# Designing a nanobody against a putative quinol monooxygenase

Our target is a putative quinol monooxygenase from Sphingomonas, and our binder is a nanobody. Every structure and every binding outcome I describe is a computer prediction; nothing here has been measured in a laboratory. Residues are numbered sequentially along each chain as shown.

Target sequence: MIVITGSVTARAGSIEALRAEGLAHSMRSRAEDGCLSHRCYVDAEAPARLFFYEEWRDMAAVEAHFAHPDTPKVMAAIRNYAVASDGPTLLDATPVIR

Starting binder, our first template: QVQLQESGGGLVQAGGSLRLSCAASGSISKLYQMDWDRQAPGKQRELVATITSDGKTDYADSVKGRFTISRDNAKNTVYLQMNSLKPEDTAVYYCNAMKRIYRNMYSFYWGQGTQVTVSS

Backbone model:
Amino acid sequence: MIVITGSVTARAGSIEALRAEGLAHSMRSRAEDGCLSHRCYVDAEAPARLFFYEEWRDMAAVEAHFAHPDTPKVMAAIRNYAVASDGPTLLDATPVIR
Amino acid sequence: QVQLQESGGGLVQAGGSLRLSCAASGSISKLYQMDWDRQAPGKQRELVATITSDGKTDYADSVKGRFTISRDNAKNTVYLQMNSLKPEDTAVYYCNAMKRIYRNMYSFYWGQGTQVTVSS
């Protein structure tokens, strides 16, 4: 399983536009083959910061997600509305067995 | 992670020149694109100039013929030469970068900005 994390911080005056595109991106992504989960969160300590948490079946699913025709929409929103970002960070993750 | 730091801003009279520098903490030769944006008070941020890793440049119509973007990969620095400055060029100027991660996926980096003030 591949876990993807990342965050983006909105420019003043662009918070709502960035949050709307972040939500739309997560909703579209959940319909993609191999998407196990995809959600966008507002940072409780920094309301201009969005955090993305994603779980993907494998790297092939991740690469298809990155090449998806809708990916440029969220990239344009980040370029235009953000002033900071972290990640994406990709982890090869295995659930702890108990 | 790439950190960008702008310098070279200041006060200049109309018709004058300034050279802005954007120093990167990492190699710029692997960055897909670097940009200069500007934002005047109460206005939206606008793209001023771009330079790609292969040296192709593009400019906003309002600055064509007056501004020149260039890069020095050995110094990890991008420059904006600003000539024939006008009061309407007054803004905070920001350096930005795009690093390609995968097809259609980029990491973005933004500088803190440097103030340019053009007096009449």

## 1. F108V

The F108V variant is predicted to look like a far worse binder than the template. F108 sits late in CDR3, the binder's third variable loop, and in the template its ring packs on M75, I78 and R79, all on one helix of the target. V108 loses all three and only grazes the target's S85. Nearby, the binder's M105 also lets go of the target's T71. The likely reason is size: valine is too small to fill the space the ring occupied. The template stays as it was.

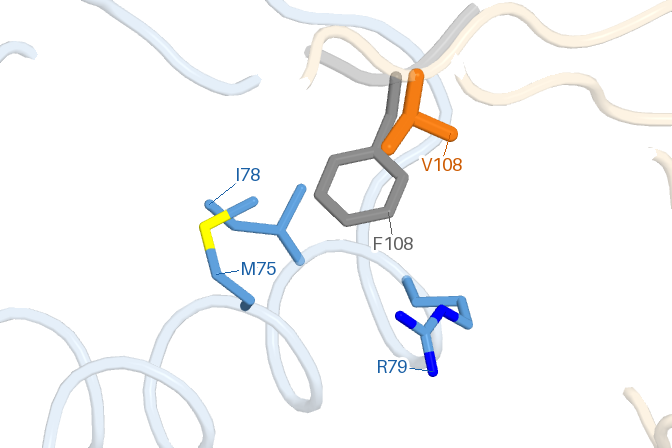
Close-up of F108V, with the old side chain in gray, the new one in orange, and the target's M75, I78 and R79 in blue. Here and below, any dashes link polar atoms that lie close in one sampled model; the text goes by what most predictions agree on, which may be fewer bonds.

## 2. R103Y/N104Y/F108Q

Under R103Y/N104Y/F108Q, the interface with the target is predicted to become much weaker. All three replacements are in CDR3. In the template, R103 and N104 touch the target only lightly, around F66 and A67, while F108 packs on M75, I78 and R79. For the variant, the model doesn't settle on a placement of the binder we can trust, so there are no new contacts to read. One plausible contributor is F108Q, which puts a polar side chain where an aromatic ring packed, but the three changes came together and can't be separated. The template is unchanged.

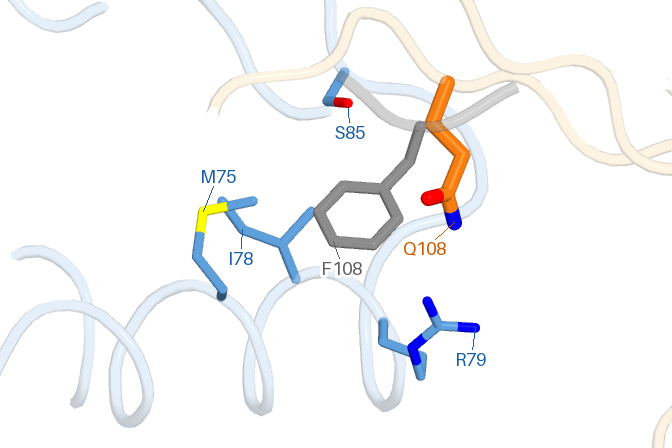
Close-up of F108Q, with the target's M75, I78, R79 and S85.

## 3. I101L/S107K

With I101L/S107K, the hold of the binder on the target is predicted to tighten. Both positions are in CDR3, facing the target's loop at G87 and P88. I101 packs on P88, and L101 does the same, so that contact is kept by a side chain of equal size. At 107 the picture changes more. S107 just brushes G87, whereas the longer K107 hydrogen-bonds to the backbone of S85 and G87, and to S85 itself. That added reach probably helps, though neither replacement was tried alone. Both go forward, and this design becomes the template.

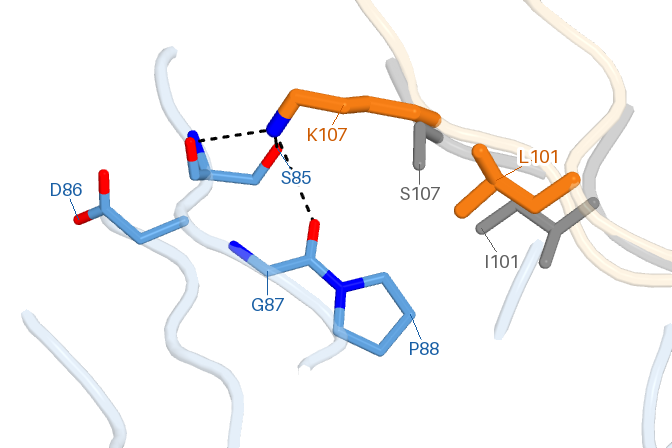
Close-up of I101L and S107K, with the target's S85, D86, G87 and P88.

## 4. Y102K/N104T

The Y102K/N104T variant is predicted to look like a far worse binder than the template. Y102, in the middle of CDR3, packs on the target's F66. K102 still packs there, and it gains a salt bridge with the target's E63. N104 packs on T71, and T104 packs on P72 instead. On paper, little is lost and a charge pair is gained, so the contacts don't explain the size of the drop. Perhaps the new salt bridge doesn't repay the loss of an aromatic ring against F66, but N104T may share the blame. The template stands.

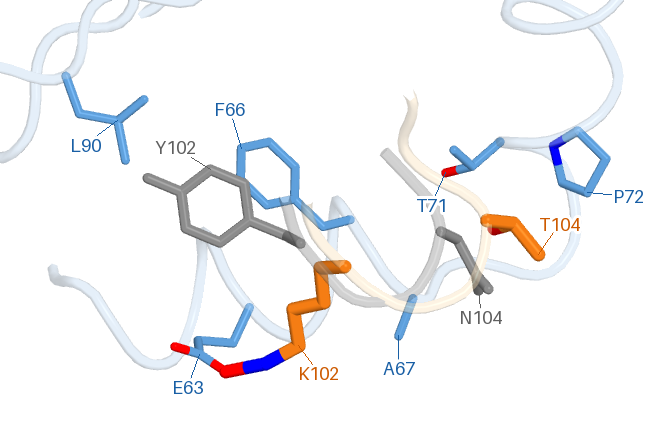
Close-up of Y102K and N104T, with the target's E63, F66, A67, T71, P72 and L90.

## 5. Y106G

Under Y106G, the interface with the target is predicted to become weaker. Y106 is in CDR3, and in this template it touches the target's M75 only lightly. G106 still does. Elsewhere the binder even picks up contacts: R103 packs on A67, and N104 forms hydrogen bonds with F66 and A67. So the contact list doesn't account for the result. An inference that goes beyond it is that glycine, having no side chain, leaves the loop more flexible and so harder to hold in its binding shape. The template remains Y106.

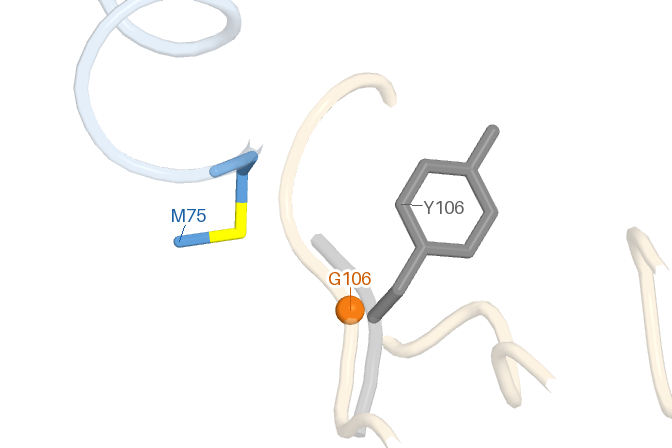
Close-up of Y106G, with the target's M75.

## 6. F108P

With F108P, the hold of the binder on the target is predicted to loosen greatly. We are back at the CDR3 ring that packs on M75, I78 and R79. P108 manages only light touches on M75, I78 and S85. The neighbors rearrange: N104 now packs on F66, and M105 leaves M75 for P88 and L90. Those new contacts don't make up the difference. As with valine, the replacement is smaller and has no aromatic ring, which probably leaves the helix surface poorly covered. F108 stays in the template.

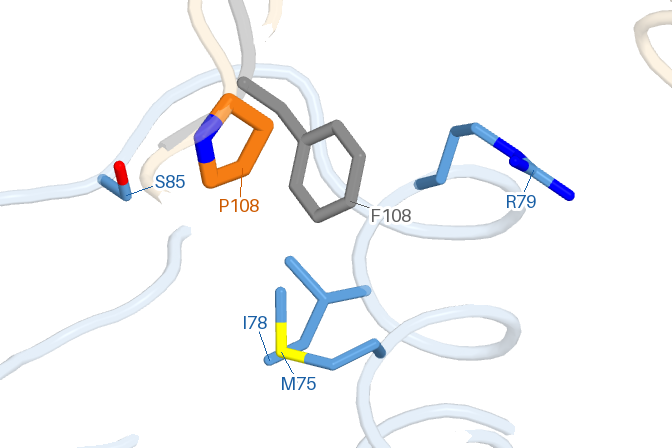
Close-up of F108P, with the target's M75, I78, R79 and S85.

## 7. R103P

The R103P variant is predicted to look like neither a better nor a worse binder than the template. R103 is in CDR3, and for all its length it makes just a slight contact with the target's A67. P103 makes no lasting contact at all, while the binder's M105 gains packing on P88. It seems that the arginine was contributing little here, so there was little to lose. The template keeps R103 for now.

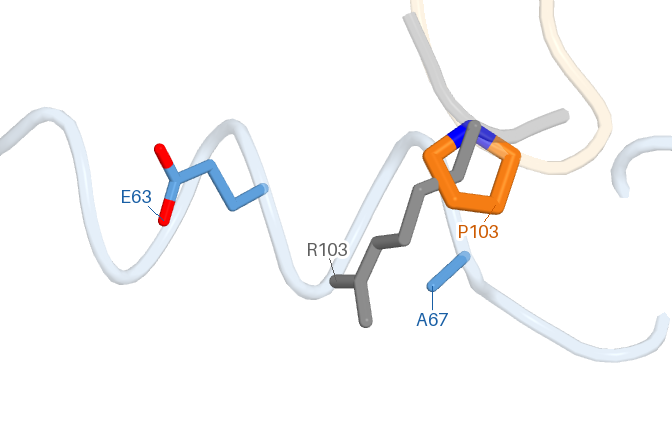
Close-up of R103P, with the target's E63 and A67.

## 8. Y102F

Under Y102F, the interface with the target is predicted to become neither stronger nor weaker. This is a clean question about one hydroxyl group, because phenylalanine is tyrosine without it. Y102 packs on the target's F66, and F102 packs on F66 too. The inference is simple: the ring matters more here than the hydroxyl does. The template keeps Y102.

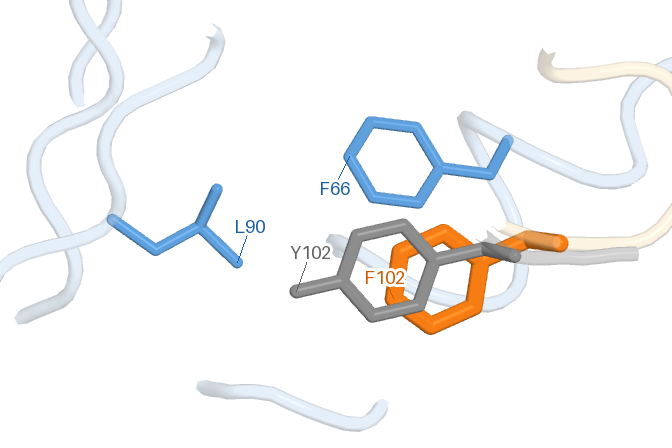
Close-up of Y102F, with the target's F66 and L90.

## 9. L101A/F108N

With L101A/F108N, the hold of the binder on the target is predicted to loosen greatly. In the template, L101 packs on P88 and F108 packs on M75, I78 and R79, so both CDR3 replacements trim away bulky, greasy side chains. The model gives no dependable placement for the variant, and we can't say which contacts survive. Losing hydrophobic bulk at two places is a reasonable explanation, but the pair doesn't tell us how much each one costs. The template is unchanged.

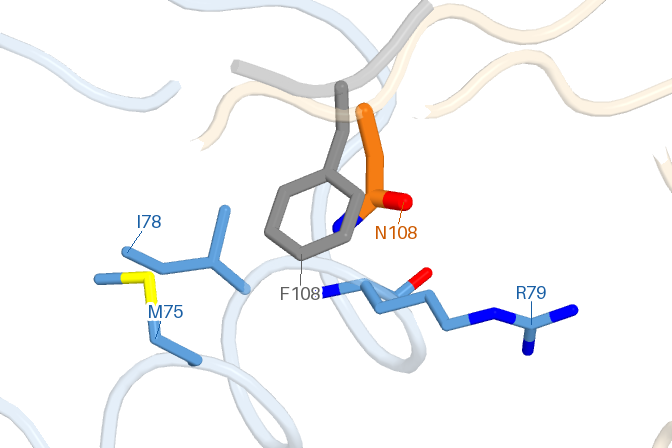
Close-up of F108N, the variant laid onto the earlier design's pose, with the target's M75, I78 and R79.

## 10. M98Q/R103P/M105Y

The M98Q/R103P/M105Y variant is predicted to look like a better binder than the template. All three positions are in CDR3. M98 makes no lasting contact, and Q98 reaches R79 only slightly. P103 lightly touches F66 and A67, much as R103 touched A67. The clearest change is at 105: M105 packs on F66, T71 and M75, while Y105 packs on F66, M75 and P88. An aromatic ring probably suits this hydrophobic patch. R103P made no difference alone, which hints that the gain comes from the other two, but nothing here isolates them. All three replacements go forward in a new template.

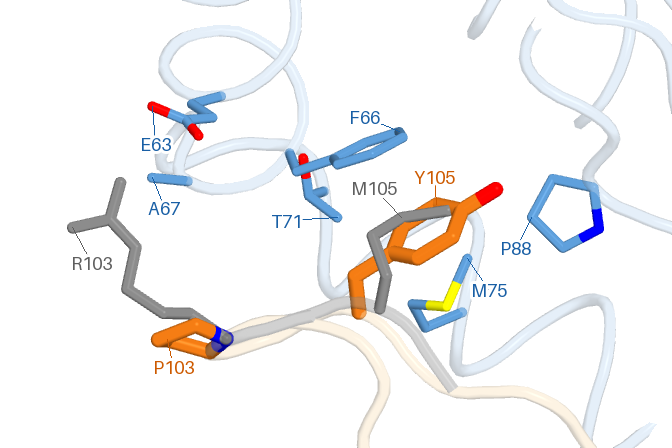
Close-up of R103P and M105Y, with the target's E63, F66, A67, T71, M75 and P88.

## 11. N96Q

Under N96Q, the interface with the target is predicted to become stronger. N96 lies at the start of CDR3, where it barely reaches the target's R79. Q96 packs on R79 and hydrogen-bonds to it. The two side chains carry the same amide group, and glutamine is simply longer, so reach is the likely reason. This replacement came alone, so the gain is its own. Q96 joins the template.

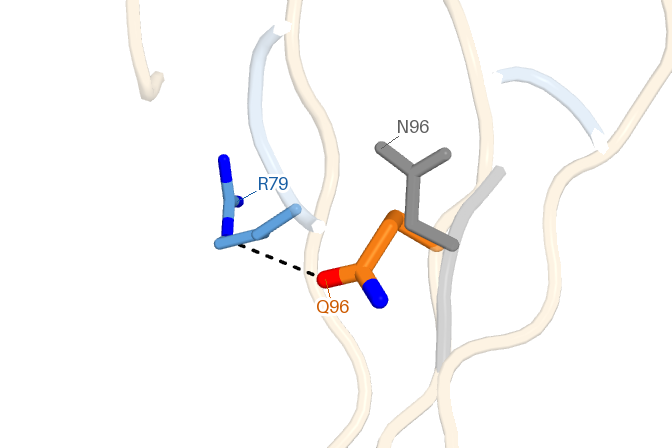
Close-up of N96Q, with the target's R79.

## 12. D35L/Y102M

With D35L/Y102M, the hold of the binder on the target is predicted to loosen greatly. D35 is in CDR1, the first variable loop, and forms a salt bridge with R79. L35 has no charge and only skims that arginine. M102, over in CDR3, still packs on F66 and adds E63. Around R79 there is more disturbance: Q96 now bonds to its backbone rather than its side chain, and the framework residue W110 loses a hydrogen bond to that backbone. The lost charge pair is the likeliest culprit, though Y102M can't be cleared. The template keeps D35 and Y102.

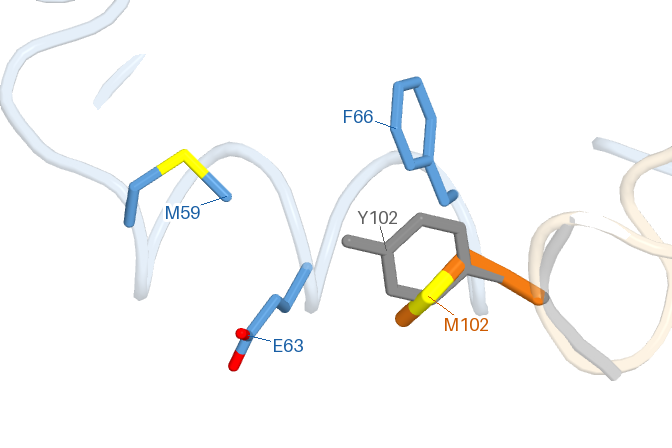
Close-up of Y102M, with the target's M59, E63 and F66.

## 13. Y106I

The Y106I variant is predicted to look like a worse binder than the template. Y106 now packs properly on the target's M75, and I106 merely grazes it. N104 gains packing on A67 and hydrogen bonds to the backbone of A67 and H68, but W110 loses its bond to the backbone of R79. Isoleucine is hydrophobic enough for M75, so what is missing is probably the tyrosine's larger, aromatic side chain. The template stays with Y106.

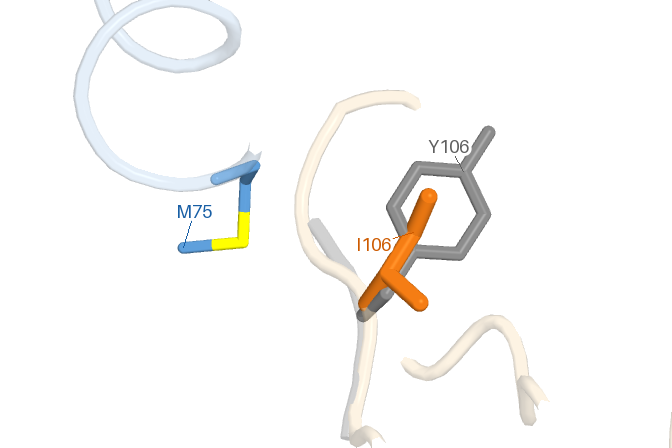
Close-up of Y106I, with the target's M75.

## 14. Y102W/Y105R/Y106H

Under Y102W/Y105R/Y106H, the interface with the target is predicted to become much weaker. Three neighboring CDR3 tyrosines change at once. In the template, Y102 packs on F66, Y105 on F66, M75 and P88, and Y106 on M75. The variant has no placement reliable enough to read contacts from. Y105R is an obvious suspect, since it brings a positive charge to a largely hydrophobic patch, but the other two replacements are just as untested on their own. The template keeps all three tyrosines.

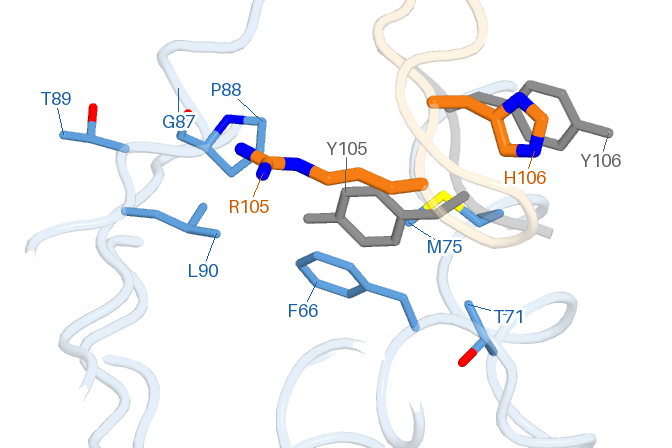
Close-up of Y105R and Y106H, the variant laid onto the earlier design's pose, with the target's F66, T71, M75, G87, P88, T89 and L90.

## 15. D35F/N104S/F108L

With D35F/N104S/F108L, the hold of the binder on the target is predicted to loosen greatly. F35 packs on R79 but can't form the salt bridge that D35 made. S104 packs on T71, where N104 packed on P72. L108 keeps I78 and R79, drops M75, and gains a hydrogen bond from its own backbone to S85. W110 again loses its bond to the backbone of R79. The missing negative charge at 35 is a likely cause, with the other two replacements possibly adding to it. The template holds.

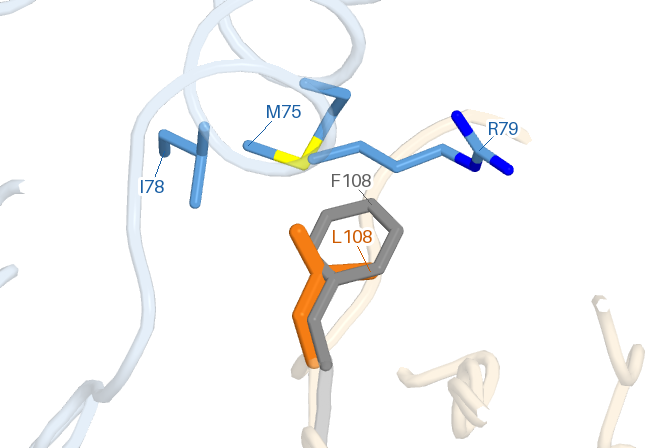
Close-up of F108L, with the target's M75, I78 and R79.

## 16. L101F/K107L/F108M

The L101F/K107L/F108M variant is predicted to look like a worse binder than the template. F101 packs on P88 and adds F66. M108 keeps M75, I78 and R79. L107 packs on P88, but K107's hydrogen bonds to S85 and G87 are gone, and so is Q96's bond to R79. N104 gains contacts with A67, H68 and T71. The lost polar bonds probably outweigh the added packing, although the three replacements can't be told apart. The template is unchanged.

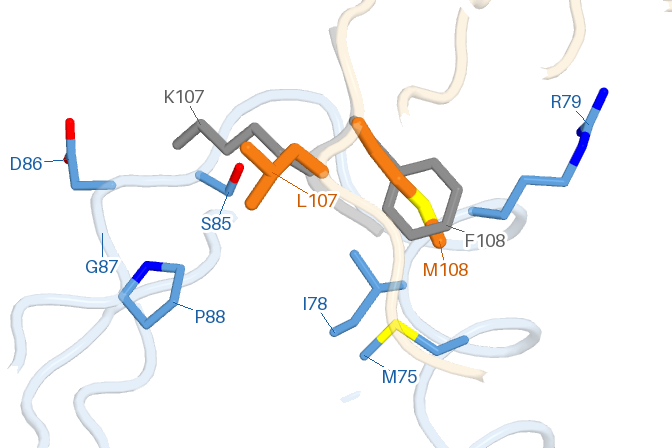
Close-up of K107L and F108M, with the target's M75, I78, R79, S85, D86, G87 and P88.

## The best design

The overall best is therefore the template after N96Q. It carries N96Q, M98Q, I101L, R103P, M105Y and S107K, and it is predicted to bind far better than the starting design.

Final binder: QVQLQESGGGLVQAGGSLRLSCAASGSISKLYQMDWDRQAPGKQRELVATITSDGKTDYADSVKGRFTISRDNAKNTVYLQMNSLKPEDTAVYYCQAQKRLYPNYYKFYWGQGTQVTVSS

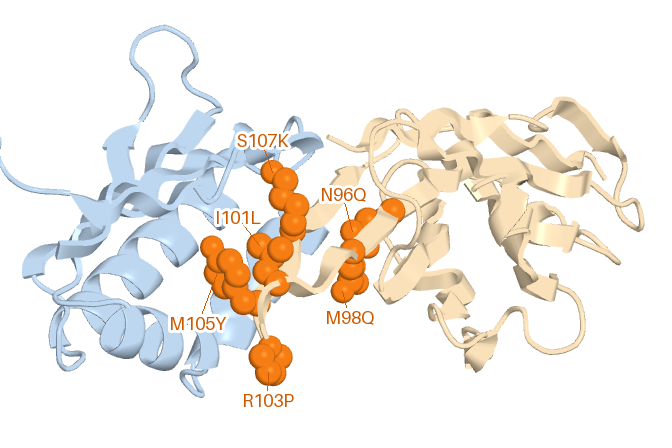
The whole final complex, with the target in pale blue, the binder in pale orange, and the side chains that differ from the start as orange spheres.

## What this target wants from a binder

The predictions favor a binder that pairs a hydrophobic CDR3 with a few well-placed polar groups.

The target's helix residues M75, I78 and R79 want a large aromatic at 108. Valine and proline each cost a great deal alone, and every design with glutamine, asparagine, leucine or methionine there also fell, though always alongside other changes. M75 also favors tyrosine at 106, where glycine and isoleucine both did worse.

F66 wants a ring at 102, and tyrosine and phenylalanine serve equally well. Lysine, methionine and tryptophan appeared only in losing combinations, so the case against them is weaker. Tyrosine at 105 suits the patch formed by F66, M75 and P88, and arginine there is best avoided, both with the doubt that comes from grouped changes. Leucine at 101 fits P88.

R79 wants a negative charge and hydrogen-bonding partners. Keep D35, since both designs that lost its charge fell far, and keep glutamine at 96, the clearest single gain. D37 also forms a salt bridge with R79, but was never varied. At 107, lysine can reach S85 and G87, and leucine gives those bonds up.

Position 103 is tolerant of proline. N104 is best left alone for now, because every design that changed it did much worse, though never by that change alone. W110 packs broadly on the strand around V83 and A84 and wasn't tested, so keeping it is the cautious choice. R45 sits close to the target's R11, a like charge, and remains an open question.